# Redesigning a minibinder against a DUF192 domain-containing protein

The target was a DUF192 domain-containing protein from Bacteriovorax sp. Seq25_V.

Target sequence: MNINISKPSHLLTIFLCIFFNTLDVNAQFLNSSRGSSELIAPNGHIISVSFAISNEEKTKGLSGLHPSKMKFNEGLFFVYNNMSSKTFWMPNTYFNLDIIFLDLNMKVVGLEKNVQHFKGREPIKSIPVTPTYYSAHVLELHAGEADKYKIELGSVLKWKKYPYFLSRPHSP

Starting binder: MQLEDFNVNQSPEKLKSKAEQIKKASEETDDPELKELFLELYDILMELAKKTPEEREKYKIKVNLIRAYILFKLQQ

The predicted pose of the binder on its target:
């Protein structure tokens, strides 16, 4: 029985054509293949981060991920090459997050703690949405981890080993 | 995860064209929540076409959200 599958696919295709330039299923498959790197928190503890770099990876984020698949010492680091207005949201998520907005020098310019997850049983307009911050990178952690790491507004995070695919600030 | 930005600085003609396509899409669904979202998007795109660039920036988050809600519903 194919009734419901056909209808959403037709409208989905039209909507994507009107409002989005790209949806490549193969690009979505590539989102998880970057490996990880280590951040040094203000209190000296290590955060192991995976990366969201493409628009597809950033839009997917942690949606659909079971909480057992991300350890409490882990996070998702969203890479942006420029400062701009950022708004984040929580569709199809199974655990609460701390969401940390960083400038290009890894300084915390926005901090949203314990942002509620959304399992899809509540009204769609109740999906949690952060305020808008002027930032570059964004870091998503399990809720409570920012406090454990002593991450506050103005904190500066450091790379233990600088990721080879990021341009260094102040480097030619 | 990121809430993707809509380019609010498109020409009035382009905004109205997208609005009309969305109104058409609203007539193709039996889901009342989705229909309402399509009609909300239609209304705000028609309003944006009448606004200056400065005025449009105030609507960007609302457009981003309505568009994201529709995409979420369509992927259910």
């Amino acid at each position: 029985m194919n009734i419901n599958i056909s209808k959403p696919s037709h409208l989905l295709t039209i909507f994507l054509c009107i409002f989005f330039n790209t949806l490549d299923v193969n690009a979505q498959f590539l989102n998880s293949s970057r490996g990880s790197s280590e951040l040094i928190a203000p209190n000296g503890h290590i955060i192991s981060v995976s990366f969201a770099i493409s628009n597809e990876e950033k839009t997917k984020g942690l949606s659909g991920l079971h909480p057992s698949k991300m350890k409490f010492n882990e996070g998702l680091f969203f890479v942006y090459n420029n400062m701009s207005s950022k708004t984040f949201w929580m569709p199809n998520t199974y655990f609460n997050l701390d969401i940390i907005f960083l400038d290009l020098n890894m300084k915390v310019v926005g901090l949203e703690k314990n942002v509620q997850h959304f399992k899809g049983r509540e009204p769609i307009k109740s999906i949690p949405v952060t305020p808008t911050y002027y930032s570059a990178h964004v870091l998503e952690l399990h809720a409570g981890e920012a406090d454990k790491y002593k991450i506050e507004l103005g904190s500066v995070l450091k790379w233990k080993k600088y990721p080879y695919f990021l341009s260094r600030p102040h480097s030619p | 995860m990121q809430l993707e930005d809509f380019n609010v600085n498109q020409s009035p003609e382009k905004l109205k064209s997208k609005a009309e396509q969305i109104k058409k899409a609203s007539e193709e669904t039996d889901d009342p929540e989705l229909k309402e979202l399509f009609l909300e998007l239609y209304d705000i795109l028609m309003e944006l076409a009448k606004k200056t660039p400065e005025e449009r920036e105030k609507y960007k988050i609302k457009v981003n959200l309505i568009r994201a809600y529709i995409l979420f519903k369509l992927q259910q």

All structures, gains, losses and ties described here were computed, not measured.

## Round 1: M1->I + Q2->L

The binder's M1 nestled among target residues including T59, F78 and P91, while its Q2 hydrogen-bonded to target N55, T59 and Y80. The pair was expected to weaken binding greatly, so the starting design remained the incumbent. No reliable placement emerged. Leucine cannot make glutamine's side-chain hydrogen bonds, but either substitution could have been responsible.

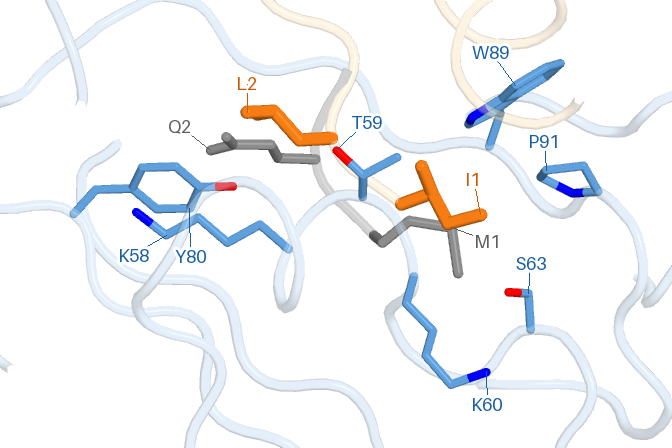
M1->I + Q2->L near target K58, T59, Y80 and W89, with old side chains gray, new ones orange and target residues blue. These views use one predicted model apiece and draw its polar contacts as dashes; the text follows the consensus of the predictions, so the two can differ.

## Round 2: Y69->Q + I70->T

In the binder's third helix, Y69 lay against target W89, I124 and K125, and I70 against target F15. The pair registered as a predicted improvement and entered the incumbent. Q69 kept the I124 contact and hydrogen-bonded to K125, while T70 still met F15. A flexible amide may suit this partly polar patch better than a ring, though neither substitution was tested alone.

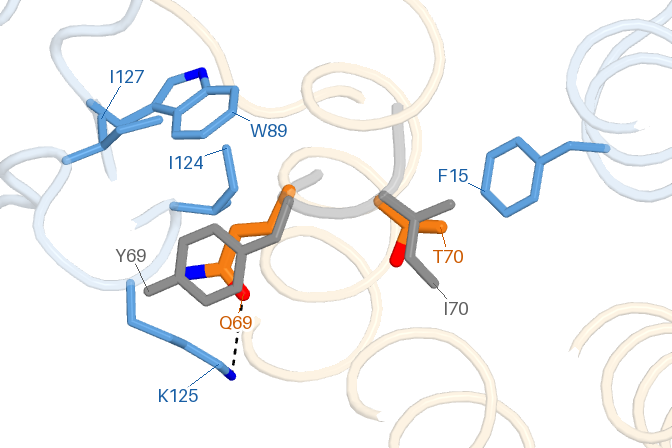
Y69->Q + I70->T with target F15, W89, I124 and K125.

## Round 3: L65->S + R67->M

On the same helix, L65 touched target V129, and R67 lay along target F15, F19 and F20. With both replaced, predicted binding came out about equal, and the incumbent stayed. S65 only grazed V129, and M67 retained F15 and F19, suggesting that arginine's hydrocarbon stem mattered more than its charge.

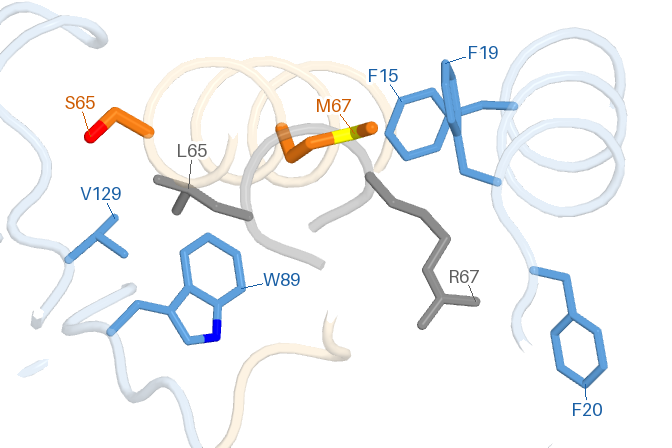
L65->S + R67->M with target F15, F19, F20 and V129.

## Round 4: M1->A + F72->H

Besides its side-chain contacts, binder M1 made backbone hydrogen bonds to target W89 and E140. F72, in helix 3, touched target P91, N92, F118, I124 and I127. Modelled binding persisted essentially unchanged, and the pair was dropped. A1 preserved the backbone bonds and H72 still reached P91, I124 and I127, which may have sufficed.

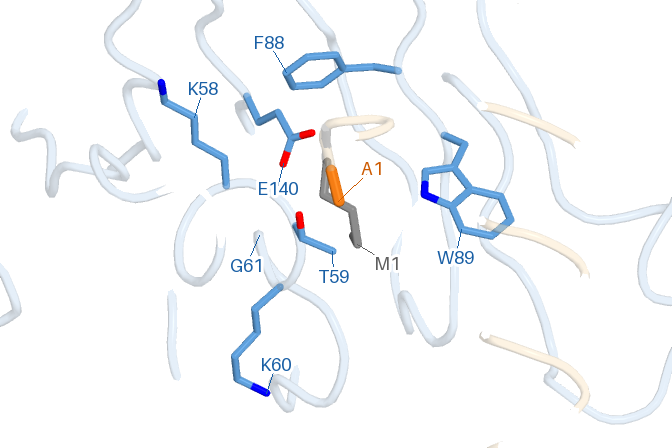
M1->A with target T59, W89 and E140.

## Round 5: M1->G + I22->L

Binder M1 lost its side chain entirely, alongside a change to I22, which faced target F15, I18 and F19 from helix 1. No effect on affinity was expected, and the incumbent stood. L22 met the same partners, and G1 still bonded to target W89 and E140, implying that position 1 worked mainly through its backbone.

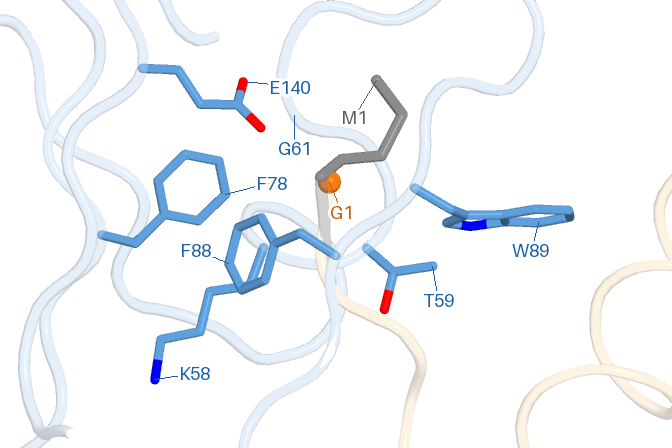
M1->G with target G61, F78, W89 and E140.

## Round 6: E4->Q

E4, in the binder's N-terminal loop, rested against target F20. Per the model, E4->Q probably did not alter affinity, and it was not kept. Q4 merely brushed target F20 and T59, so the negative charge seemed dispensable at this stage.

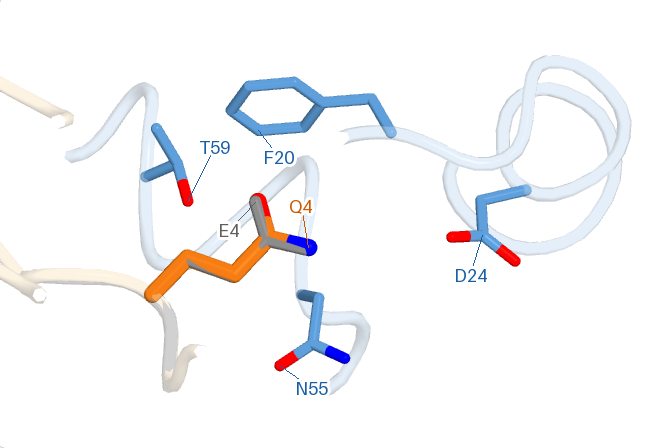
E4->Q with target F20, N55 and T59.

## Round 7: Q21->R

Q21, in the binder's first helix, leaned on target I18. Q21->R was expected to leave binding as it was, and glutamine stayed. Arginine made the same contact, presumably because both side chains offer a nonpolar stem.

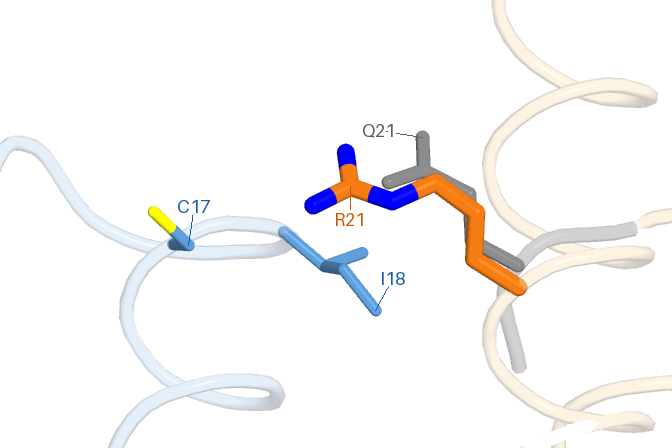
Q21->R beside target C17 and I18.

## Round 8: Q21->Y + A68->L

Binder Q21 touched target I18, while the small A68 of helix 3 sat against target W89. The pair marked a large predicted regression and was rejected. Both new residues kept those partners, so the contacts did not explain the loss. Leucine may have crowded the tryptophan, but tyrosine could not be excluded as the cause.

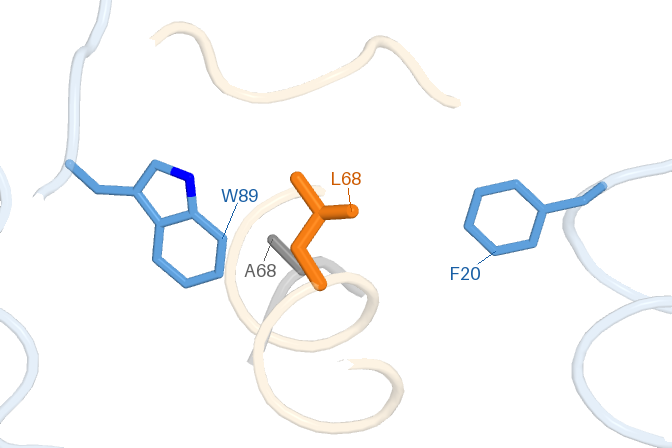
A68->L with target F20 and W89.

## Round 9: F6->Y

F6, in the binder's N-terminal loop, contacted target F19. With tyrosine there, computed binding came out level with the incumbent, which stayed. The ring still met F19, and the added hydroxyl apparently offered little.

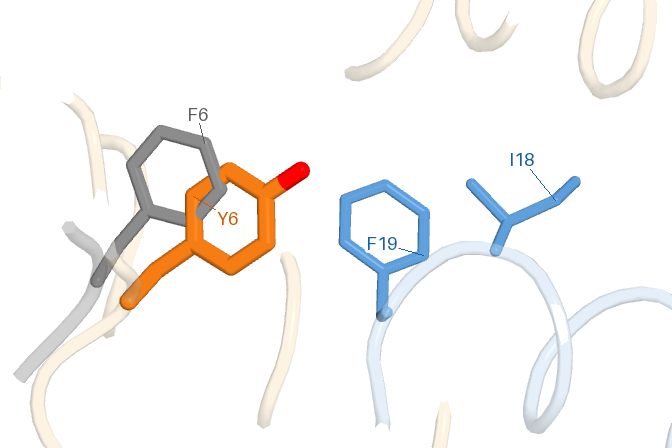
F6->Y beside target I18 and F19.

## Round 10: L71->N

From helix 3, binder L71 pressed against target F15 and F20. Predicted binding deteriorated sharply, and leucine was retained. The variant could not be positioned with confidence. Burying an amide between phenylalanines probably cost it water contacts without supplying new hydrogen-bond partners, and this lone substitution pointed to a need for hydrophobicity here.

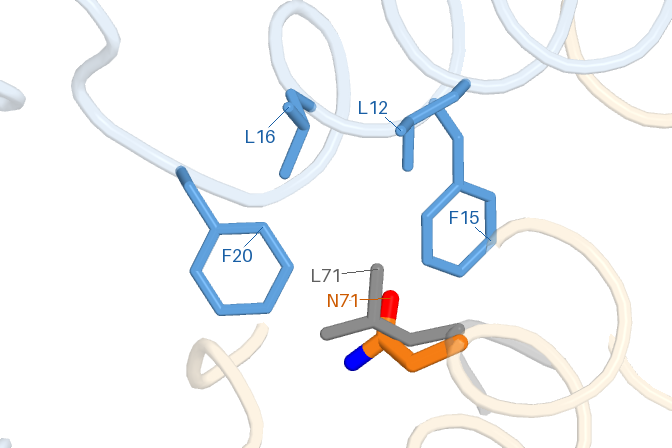
L71->N, laid onto the earlier design's pose, with target L12, F15, L16 and F20.

## Round 11: M1->Y + F6->H

Binder M1 occupied the site around target T59, F78 and P91, and F6 touched target F19. The predicted effect on affinity was detrimental, so the incumbent held. Y1 made extensive contacts and kept its backbone bonds, whereas H6 left F19 and only skimmed target F20. That lost aromatic contact was a plausible cause, though the bulkier Y1 may have contributed.

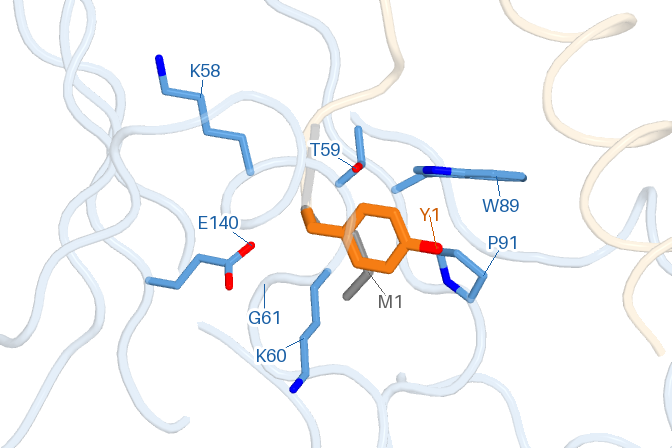
M1->Y with target K58, T59, W89, P91 and E140.

## Round 12: L3->M

L3, in the binder's N-terminal loop, lay against target T87 and W89. According to the model, L3->M probably left affinity unchanged, and it was set aside. Methionine covered the same residues, consistent with a site that accepts similarly sized hydrophobic side chains.

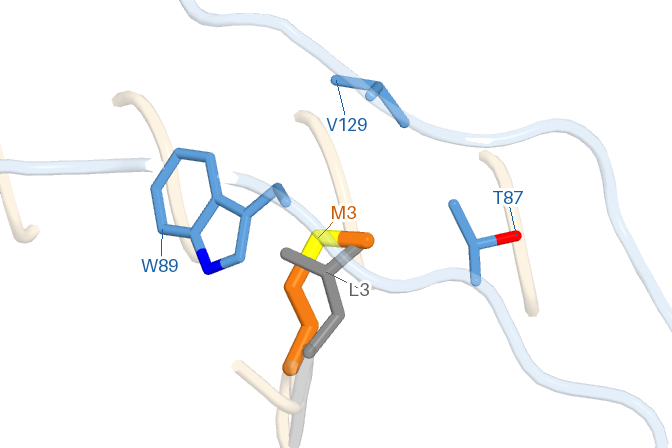
L3->M with target T87, W89 and V129.

## Round 13: Q2->E + E33->A

Binder Q2 hydrogen-bonded to target N55, T59 and Y80, and E33, in helix 2, touched target I124 and bonded to its backbone. The pair was expected to weaken binding and was discarded. E2 kept the Y80 bond but lost those to N55 and T59, while A33 had no persistent partner. Either loss of polar contacts could have accounted for the decline.

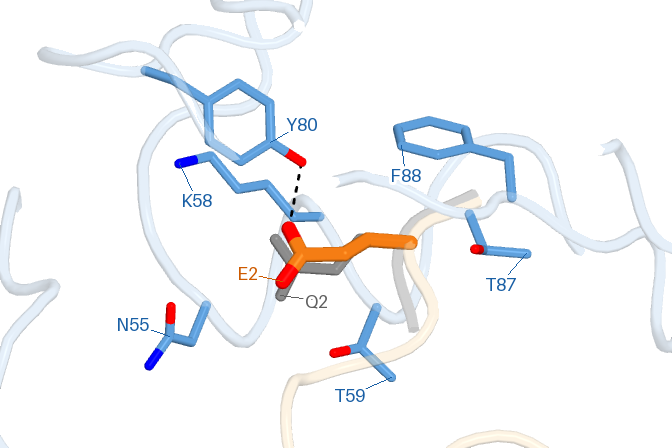
Q2->E with target N55, K58, T59, Y80 and F88.

## Round 14: L65->K + F72->Y

Binder L65 touched target V129, and F72 sat among target P91, N92, F118, I124 and I127. The pair was a predicted improvement and joined the incumbent. K65 still reached V129. Y72 kept the ring's contacts, added target W89 and hydrogen-bonded to N92. A hydroxyl meeting the polar edge of a hydrophobic pocket was an appealing explanation, but its share was not isolated.

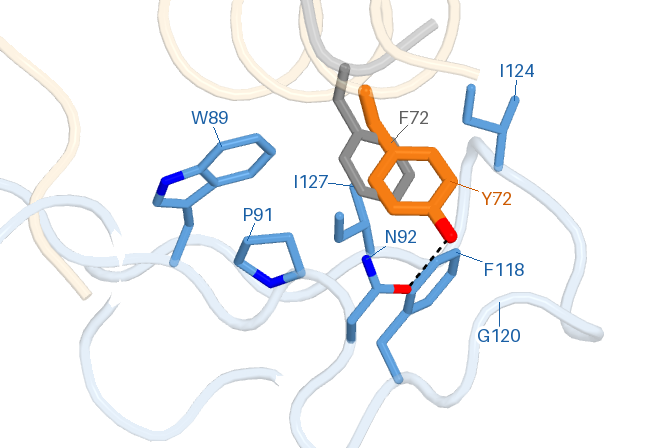
F72->Y with target W89, P91, N92, F118, I124 and I127.

## Round 15: E4->D + L71->P

By now, binder E4 touched target F20 and bonded to the backbone of target N21 and T22, while L71 contacted target F15, F20 and W89. With these substitutions, predicted binding came out far weaker, and neither was kept. The model found no dependable arrangement. Proline probably disrupted helix 3 while removing an important leucine, although aspartate's shorter reach might also have hurt.

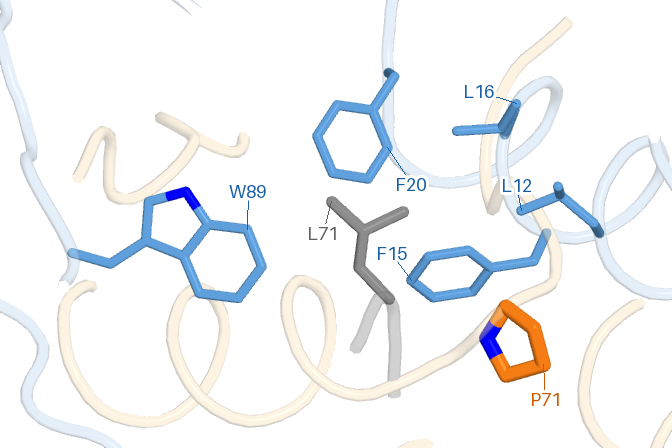
L71->P, laid onto the earlier design's pose, with target F15, F20 and W89.

## Round 16: M1->G

In the incumbent, binder M1 touched target T59, K60, S63 and P91. Modelled binding improved, and glycine was carried forward. Only the backbone bonds to target W89 and E140 remained at this position, so no new contact explained the gain. Perhaps the terminus settled more easily without a side chain. Round 5 had been neutral, but it included I22->L and preceded K65 and Y72.

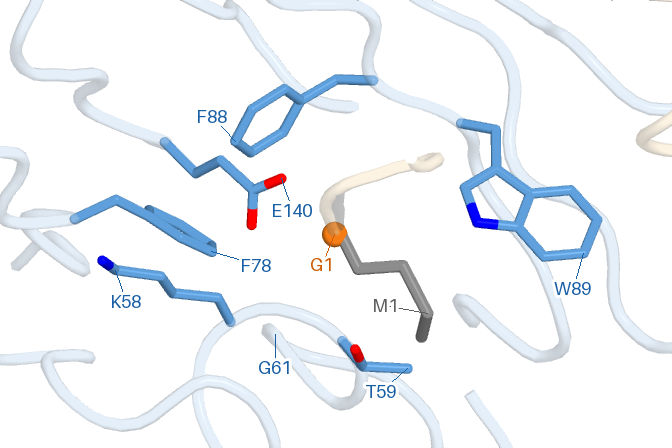
M1->G with target T59, G61, W89 and E140.

## Round 17: K65->W + K73->Y

In helix 3, binder K65 contacted target V129, and K73 contacted target I124. The expected effect on affinity was strongly detrimental, and both lysines stayed. W65 made only glancing contacts, and Y73 held none steadily. Binder Q69 and Y72 also lost target I124, and Q69 its bond to target K125, suggesting that one or both rings unseated this stretch of helix.

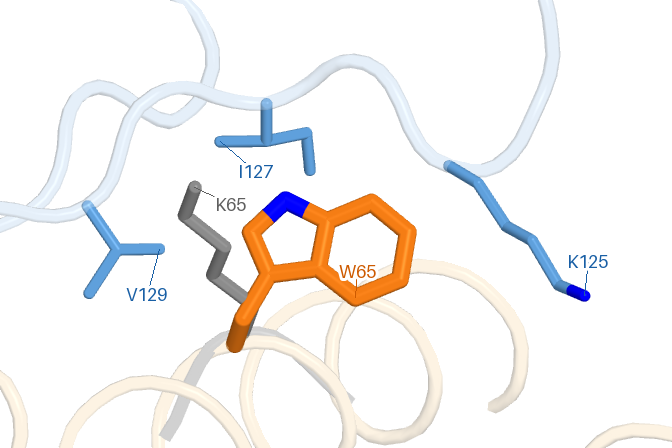
K65->W with target K125, I127 and V129.

## Round 18: E4->L + T70->V

Binder E4 touched target F20 and hydrogen-bonded to target N21, while T70 rested on target F15. Per the model, the pair probably lowered affinity greatly, and it was rejected. No trustworthy complex emerged. Both substitutions removed polar groups. Because position 70 had originally accommodated isoleucine, losing E4's hydrogen bonds seemed the likelier cause, though this was untested.

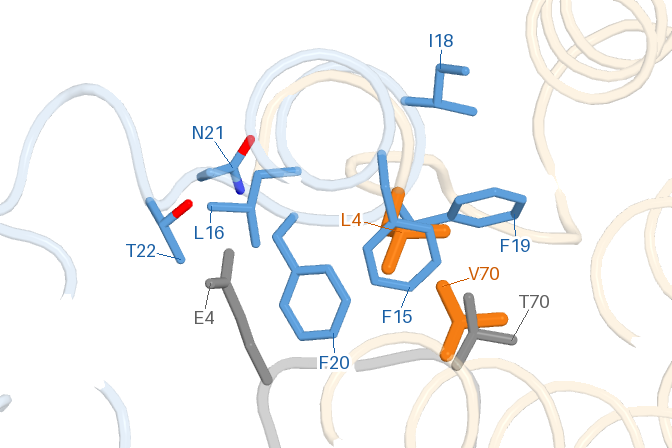
E4->L + T70->V, laid onto the earlier design's pose, with target F15, F19, F20 and N21.

## The final design

The overall best was the incumbent from round 16, carrying M1->G + L65->K + Y69->Q + I70->T + F72->Y. It had a confidently modelled interface and was predicted to bind far better than the start.

Final binder: GQLEDFNVNQSPEKLKSKAEQIKKASEETDDPELKELFLELYDILMELAKKTPEEREKYKIKVNKIRAQTLYKLQQ

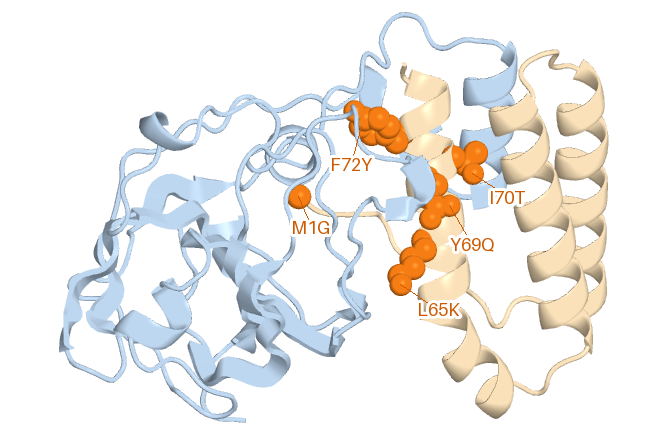
The whole final complex, with the target pale blue, the binder pale orange and side chains that differ from the start as orange spheres.

## What this target wants from a binder

The predictions favored hydrophobic cover for target F15, F19 and F20. Binder L71 had the clearest support, joined by a phenylalanine or tyrosine at 6 and an aliphatic residue at 22.

At the binder's N-terminus, they favored glycine at 1, bonding through its backbone to target W89 and E140. Glutamine at 2, leucine or methionine at 3, and glutamate or glutamine at 4 completed this anchor.

Along helix 3, the favored combination was Y72 reaching target N92, Q69 bonding to target K125, T70 against target F15, and K65 beside target V129.

The predictions argued most directly against asparagine at binder position 71. Paired substitutions also cautioned, less conclusively, against proline there, leucine at 2 or 4, extra bulk at 68, and large rings at 65 and 73.